User: The target is the succinyltransferase-like protein from Terracoccus luteus.

Target sequence: MDARSLRRRAATRLRVRLEQARAQALTLRFAGVRVHPRARLARGVRVDVAPGGRLVLGPCAVAGGTVIEVGPAGRLELLGDFVGPGSVVVARRSVRVGPGTLVAEMCVLRDSDHARASDGTIDPVAHDSAPVTVGAHCWLGARVTVLKGVSLGDGSTAGAGAVITRDVAAGSTVVGVPARALGGDGG

Starting minibinder: SIEEALEVVKEIGKEHGDKAIERFSRMALKAFEKGNEDFARQVLRTLYEYISFNYHLSDKAEEALESL

The two are predicted to dock like this:
């Protein structure tokens, strides 16, 4: 192994350690946070956990530009392997991403939206929320949006750009806007 | 090419014993075999991001994956 390869390996090990330290530092910044020893946060990840909110960061690598927000009653479990760059994960009630799941770039996992007043206007403060669950070993393609209240079963797949408006059966593949099962009689 | 990327990702998965790479490279391969090249390419791009984040890539492997 030549000197150039040794320098690249050393640089990688340093980067990983810095990212792991950045993840561990969340426990000093926020009271409701637990962080797995192998968790990693790239430079440029933004995290906010409100008082009363809880975040469990599993052995997940979170790429830069991603935003993680947990509200005062929110519970967020990021137990998967990877969250790609520029994604948005917001828990005002409950969001869970299961082990082994890959989330590509620019995805949105949000368990809430703004409430509407009786006159139909958007309430700037109040939110309607319903749990979002992504199972184990799922793949969410780039720019996938998962709406509040949706469950993706274990081993499910969402094609890039899909907007998931309904539950996805375990092992199935969905694509499009709104997302529909891929294949002849997929559900 | 997709064929080169599929081979490179498979070898990286074996080299590191990484189950995520092994699982999702198989997904990409199946999509490619069914003629769904766009879907296969999308999966491979996500794997490239994941691999680049976790592992050192040789110049040859990098070139194959950048072609996606």
């Amino acid at each position: 192994m030549d000197a150039r390869s040794l320098r690249r390996r050393a640089a990688t090990r340093l980067r990983v350690r810095l990212e792991q330290a950045r993840a561990q530092a969340l426990t000093l910044r926020f009271a409701g946070v637990r962080v797995h020893p192998r968790a990693r946060l790239a430079r440029g990840v933004r995290v906010d956990v409100a008082p009363g909110g809880r975040l469990v960061l599993g052995p997940c690598a979170v790429a830069g530009g991603t935003v993680i927000e947990v509200g005062p009653a929110g519970r967020l479990e990021l137990l998967g392997d990877f969250v790609g760059p520029g994604s948005v994960v917001v828990a005002r009630r409950s969001v869970r991403v299961g082990p082994g799941t890959l989330v590509a770039e620019m995805c949105v996992l949000r368990d809430s939206d703004h409430a509407r007043a009786s006159d139909g206007t958007i309430d700037p403060v109040a939110h309607d929320s319903a749990p979002v669950t992504v199972g184990a070993h799922c793949w969410l393609g780039a720019r996938v949006t998962v709406l509040k209240g949706v469950s993706l079963g274990d081993g499910s797949t969402a094609g890039a750009g899909a907007v998931i408006t309904r539950d996805v059966a375990a092992g199935s593949t969905v694509v499009g806007v709104p997302a529909r099962a891929l294949g002849g009689d997929g559900g | 090419s997709i064929e080169e990327a599929l081979e490179v990702v498979k070898e990286i998965g074996k080299e590191h014993g990484d189950k995520a790479i092994e699982r999702f490279s198989r997904m990409a391969l199946k999509a490619f075999e069914k003629g769904n090249e766009d879907f296969a390419r999308q999966v491979l791009r996500t794997l490239y991001e994941y691999i680049s984040f976790n592992y050192h890539l040789s110049d040859k492997a990098e070139e194959a994956l950048e072609s996606l």

Advisor: All structures and binding effects discussed here are computed predictions, not laboratory measurements.

User: Binder V43, in helix 3, rests against target W139. Is V43L expected to bind less well than the starting design?

Advisor: No, better binding is predicted, so V43L becomes the incumbent. Leucine still meets W139, and binder F24 gains contact with target H137. Leucine's longer reach probably fills the space beside the tryptophan better.

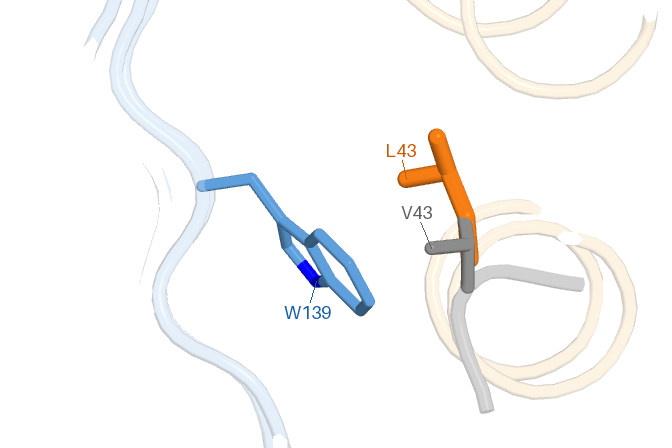
V43L beside W139, with the old side chain gray, the new one orange and target residues blue. Only one of the repeated predictions is pictured each time, with dashes for its possible hydrogen bonds; only those that persist from model to model count as bonds in the text.

User: L43 touches target W139, while F53, also in helix 3, contacts target E19, R40, A42, A61, V62, A63 and F82. Does L43I+F53Y outperform the incumbent?

Advisor: No, it is predicted to underperform badly. I43 keeps W139, but Y53 packs only against A63 and F82, and binder F24 loses target H137. The added hydroxyl may suit this largely nonpolar patch poorly, though either mutation could be responsible.

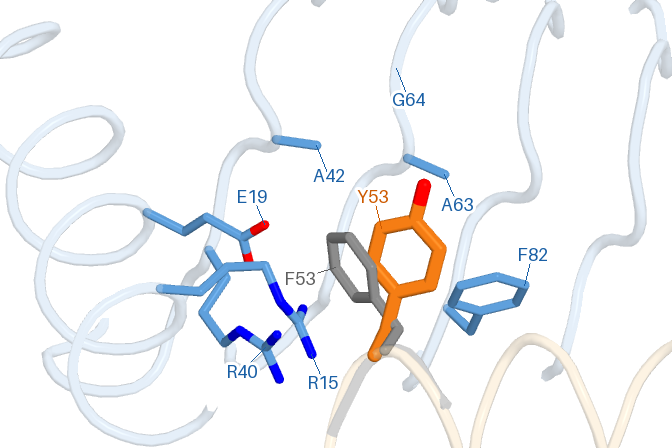
F53Y among target E19, R40, A42, A63 and F82.

User: Would you keep or drop L43I alone, at that same contact with target W139?

Advisor: Drop it; predicted binding suffers, though less than with the pair. Isoleucine still touches W139, but binder F24 loses target H137 and binder F39 loses target T173. Branching next to the backbone, shared with valine, seems to fit less well.

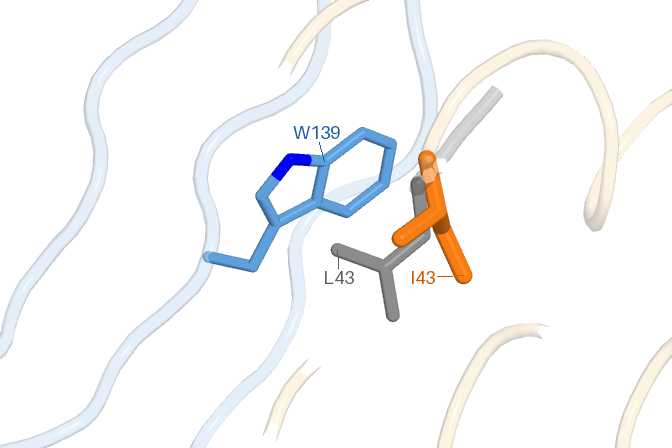
L43I next to target W139.

User: F24, in helix 2, lies against target L102, H137, C138 and W139. Is weaker binding expected from F24M?

Advisor: Yes, much weaker binding is predicted. Methionine keeps L102 and W139 but misses H137 and C138, and a new hydrogen bond from binder R23 to the target G100 backbone does not compensate. The flat ring probably covers this surface better.

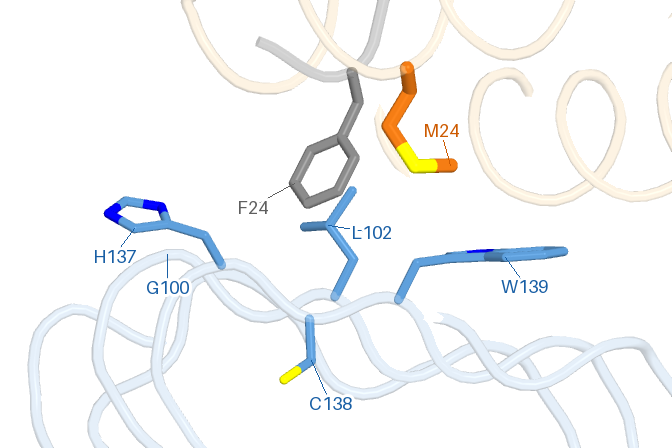
F24M with target L102, H137, C138 and W139.

User: Is it correct that F24R, replacing the same ring beside target L102 and W139, outperforms the incumbent?

Advisor: Incorrect; it is predicted to do far worse. No reliable bound arrangement emerges, so its contacts are unknown. Burying a charge among these nonpolar side chains is probably costly.

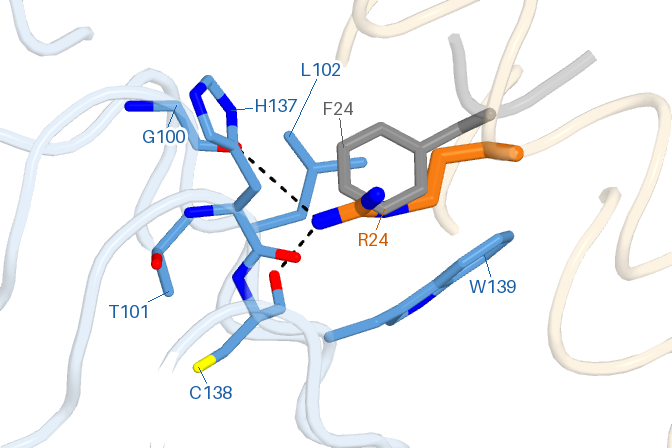
F24R near target L102, H137 and W139.

User: T46, in helix 3, touches target L102, A104 and W139 and hydrogen-bonds to W139. Keep or drop T46M?

Advisor: Drop it; predicted binding falls sharply. Methionine has the same neighbors but loses the hydrogen bond, while binder F24 and F53 shed contacts. The site may need something both compact and polar.

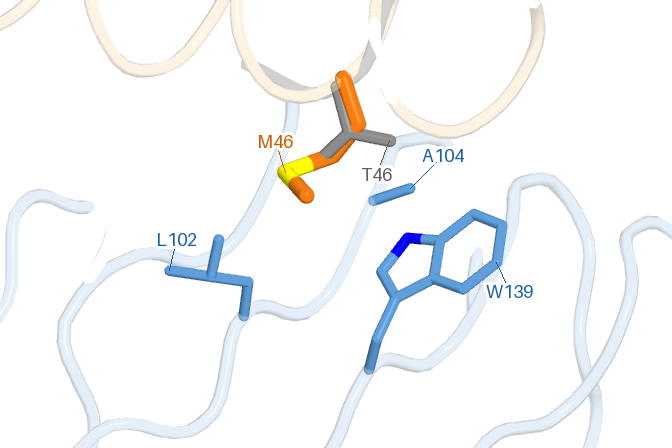
T46M beside target L102, A104 and W139.

User: E49, in helix 3, touches target F82 and P85 near the like-charged E105, and F53 occupies the patch around target A61. Is E49R+F53W expected to bind less well?

Advisor: Yes, a large drop is predicted. R49 forms a salt bridge with target E105, and W53 hydrogen-bonds to target E19, but it loses V62 and the backbone hydrogen bond to R15. Tryptophan may be too bulky, although the two effects cannot be separated.

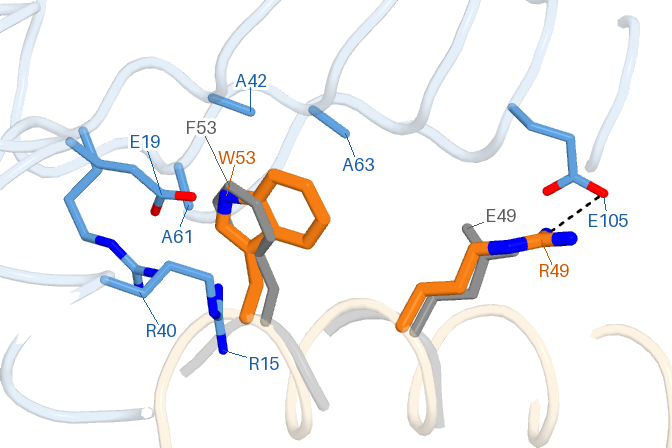
E49R+F53W with target R15, E19, R40 and E105.

User: F24M+F53Y replaces the rings against target W139 and F82, respectively. Does it outperform the incumbent?

Advisor: No, it falls far short in the predictions. M24 again misses target H137 and C138. Y53 hydrogen-bonds to target E19 and the V62 backbone but loses R40. F24M alone already fares badly, so this says little about tyrosine beyond its offering no rescue.

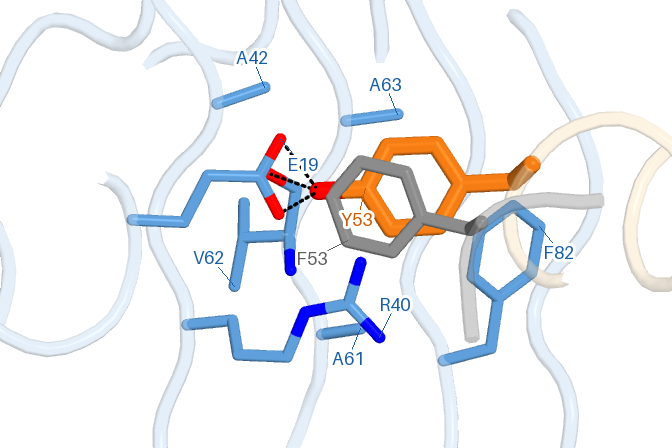
F53Y near target E19, R40, V62 and F82.

User: F24Y adds a hydroxyl to the ring touching target L102, H137, C138 and W139. Keep it or drop it?

Advisor: Drop it; modelled binding suffers greatly. Tyrosine hydrogen-bonds to the backbone of target G100, H137 and C138, but packs only against L102 and W139. Those bonds perhaps fail to repay the lost packing and the cost of stripping water from the hydroxyl.

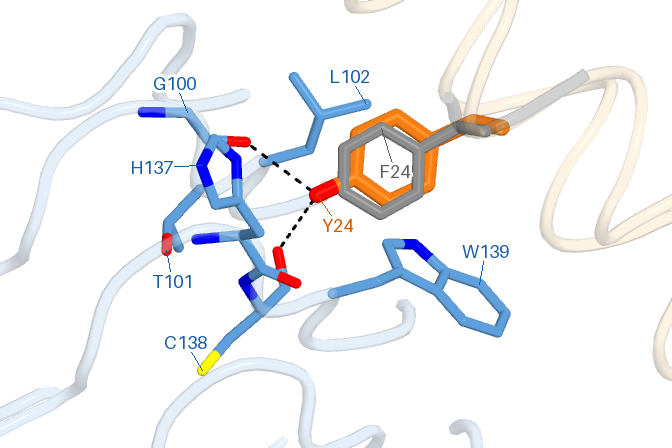
F24Y with target G100, L102, H137 and C138.

User: Is weaker binding predicted for L43K, where leucine leans on target W139?

Advisor: Yes, it is predicted to be far weaker, and no dependable complex takes shape. Lysine has the reach, but its charge is probably unwelcome in this hydrophobic contact.

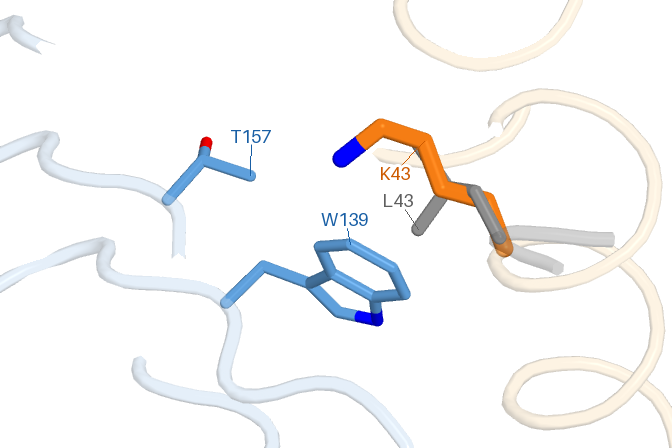
L43K near target W139 and T157.

User: Q42, in helix 3, touches target W139 and hydrogen-bonds to the target A160 backbone, while T46 hydrogen-bonds to W139. Is Q42Y+T46V an improvement?

Advisor: No, it is predicted to be much worse, with the binder's placement uncertain. Valine lacks threonine's hydroxyl and tyrosine lacks glutamine's amide, so both bonds may be lost. Neither mutation can be singled out.

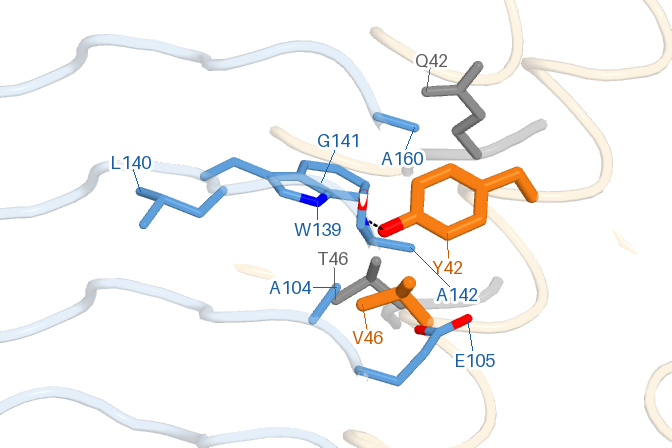
Q42Y+T46V around target A104, W139 and A160.

User: Would you keep T46A, which trims the threonine set against target L102, A104 and W139?

Advisor: Drop it; predicted binding is far poorer, and no convincing binding mode appears. Alanine cannot form the side-chain hydrogen bond and probably leaves a gap, so smallness alone seems insufficient.

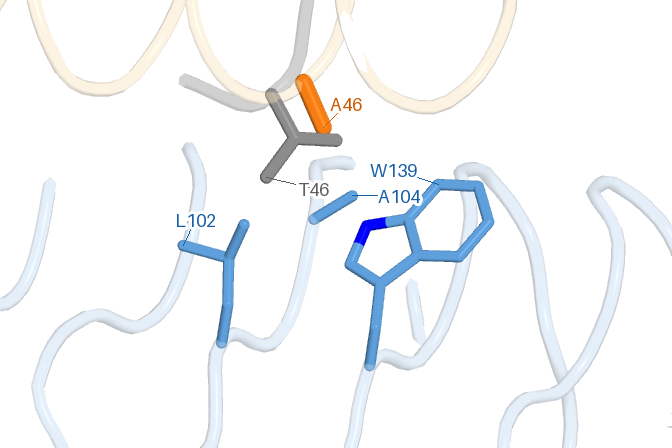
T46A beside target L102, A104 and W139.

User: And T46K, in place of that same hydrogen-bonding partner of target W139? Is it expected to bind less well?

Advisor: Yes, much weaker binding is predicted, again without a trustworthy structure. Lysine is polar, but probably too long and too charged for the space threonine occupies.

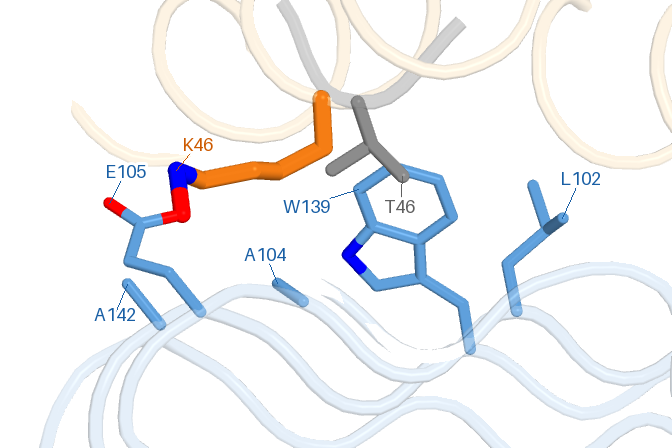
T46K near target L102, E105 and W139.

User: F53 covers target A42, A61, V62, A63 and F82 and reaches E19 and R40. Is it correct that F53M outperforms the incumbent?

Advisor: Correct; it is predicted to bind far better and becomes the incumbent. Methionine gives up packing against E19 and R40 but keeps the rest, including backbone hydrogen bonds to target R15 and R40. A slim, flexible chain probably settles into this patch more easily than a ring.

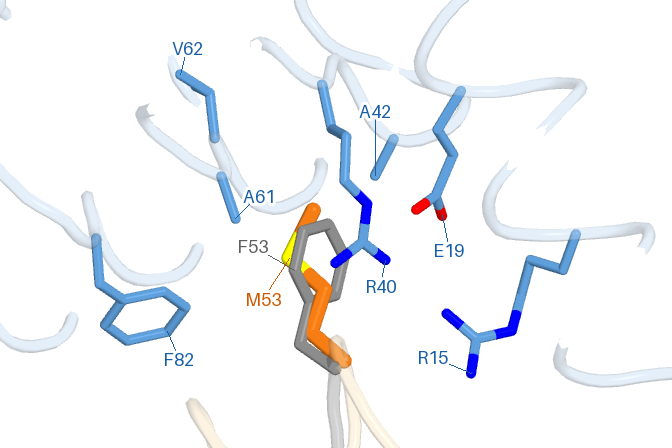
F53M among target R40, A42, A61, V62 and F82.

User: F39, in helix 3, touches target W139 and T157, and H56, in the following loop, touches target R8 and R9. Keep or drop F39M+H56A?

Advisor: Keep it; predicted binding improves, making this the incumbent. M39 holds W139 and trades T157 for T173, while A56 still meets both arginines. A more adaptable chain at 39 or less crowding at 56 could explain it, but neither is isolated.

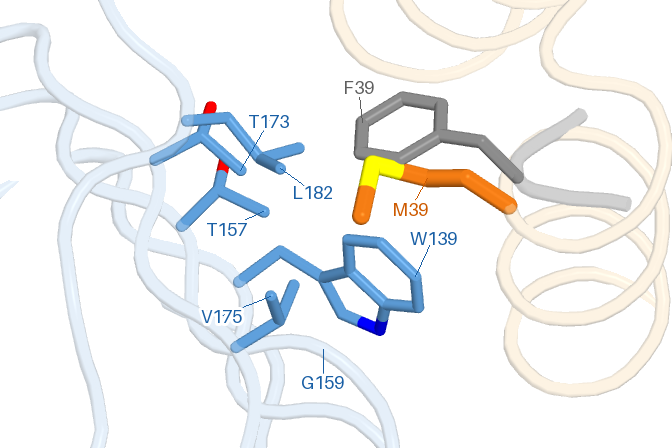
F39M with target W139, T157 and T173.

User: N54, in helix 3, hydrogen-bonds to target R40, and D59, in helix 4, forms salt bridges with target R4 and R8. Is weaker binding expected from N54M+D59E?

Advisor: Yes, weaker binding is predicted. E59 preserves the salt bridges, but M54 only grazes target T12, R40 and A61. The lost hydrogen bond is a plausible cause.

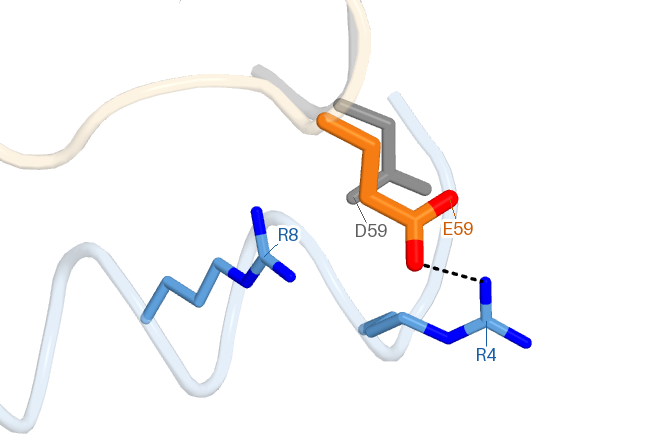
D59E facing target R4 and R8.

User: Does D59E alone, lengthening the acid paired with target R4 and R8, outperform the incumbent?

Advisor: No, predicted performance is on par, so D59 stays. Glutamate pairs only with R4 here, suggesting that charge matters more than exact geometry. This also points to N54M as the previous variant's liability.

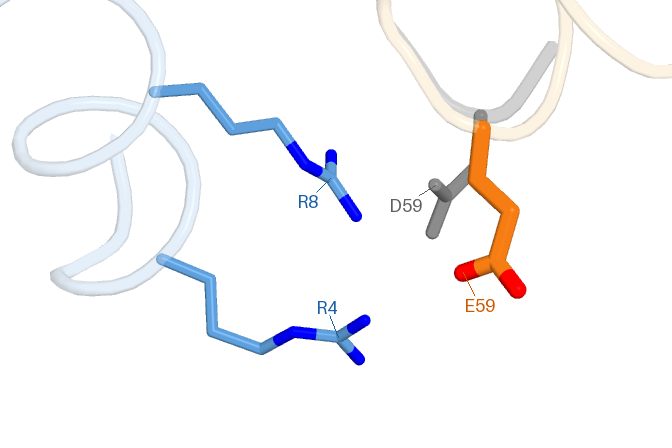
D59E alongside target R4 and R8.

User: F32, in helix 2, and E66, in helix 4, make no lasting contact with the target. Keep or drop F32Y+E66M?

Advisor: Either way; predicted binding barely shifts, and the incumbent stands. Neither new residue engages the target, which probably explains the tie.

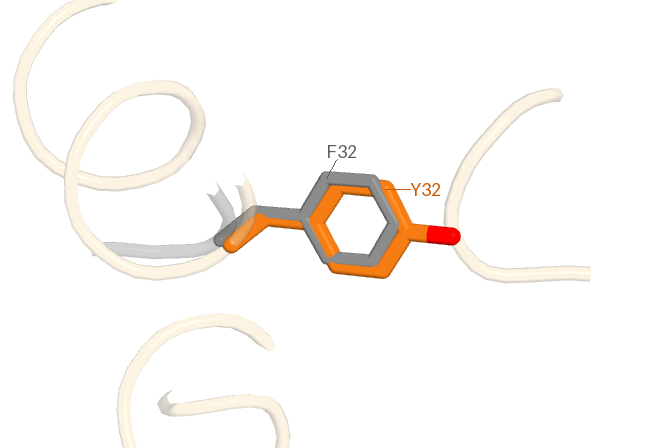
F32Y, with no target residue close enough to draw.

User: Which design is best overall, and what does this target want?

Advisor: The best carries V43L+F53M+F39M+H56A. It is predicted to bind far better than the start, with a confidently modelled interface.

Final sequence: SIEEALEVVKEIGKEHGDKAIERFSRMALKAFEKGNEDMARQLLRTLYEYISMNYALSDKAEEALESL

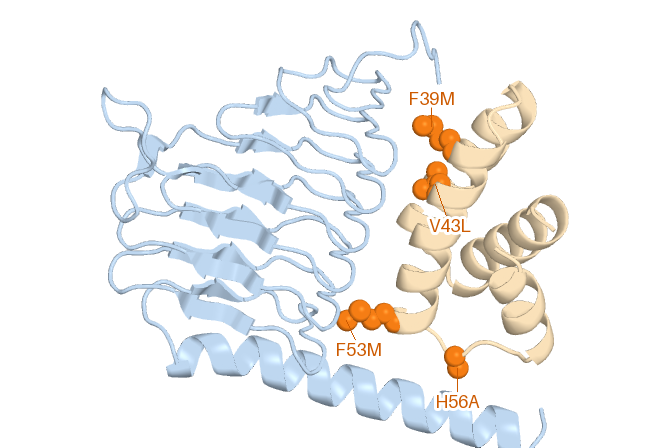
The final complex, with the target pale blue, the binder pale orange and side chains that differ from the start as orange spheres.

The predictions favor close nonpolar packing around target W139 and L102, with phenylalanine at binder position 24, leucine at 43 and a small, hydrogen-bonding threonine at 46. At the patch formed by target A42, A61, V62, A63 and F82, they favor flexible methionine at 53. Methionine at 39 and alanine at 56 are supported only as a pair.

Polar contacts complete the modelled interface: binder Q42 with the target A160 backbone, N54 with target R40, and either acid at 59 facing the target's arginines. Binder R23 against target H137, and Y50 against target D81, F82 and L102, persist but are never varied.

The predictions argue against positive charges at 24, 43 and 46, methionine or tyrosine at 24, and valine or isoleucine at 43. Larger rings at 53 also look unpromising, though they appear only in combinations. Here, a new hydrogen bond or salt bridge does not raise predicted binding when it comes with lost packing.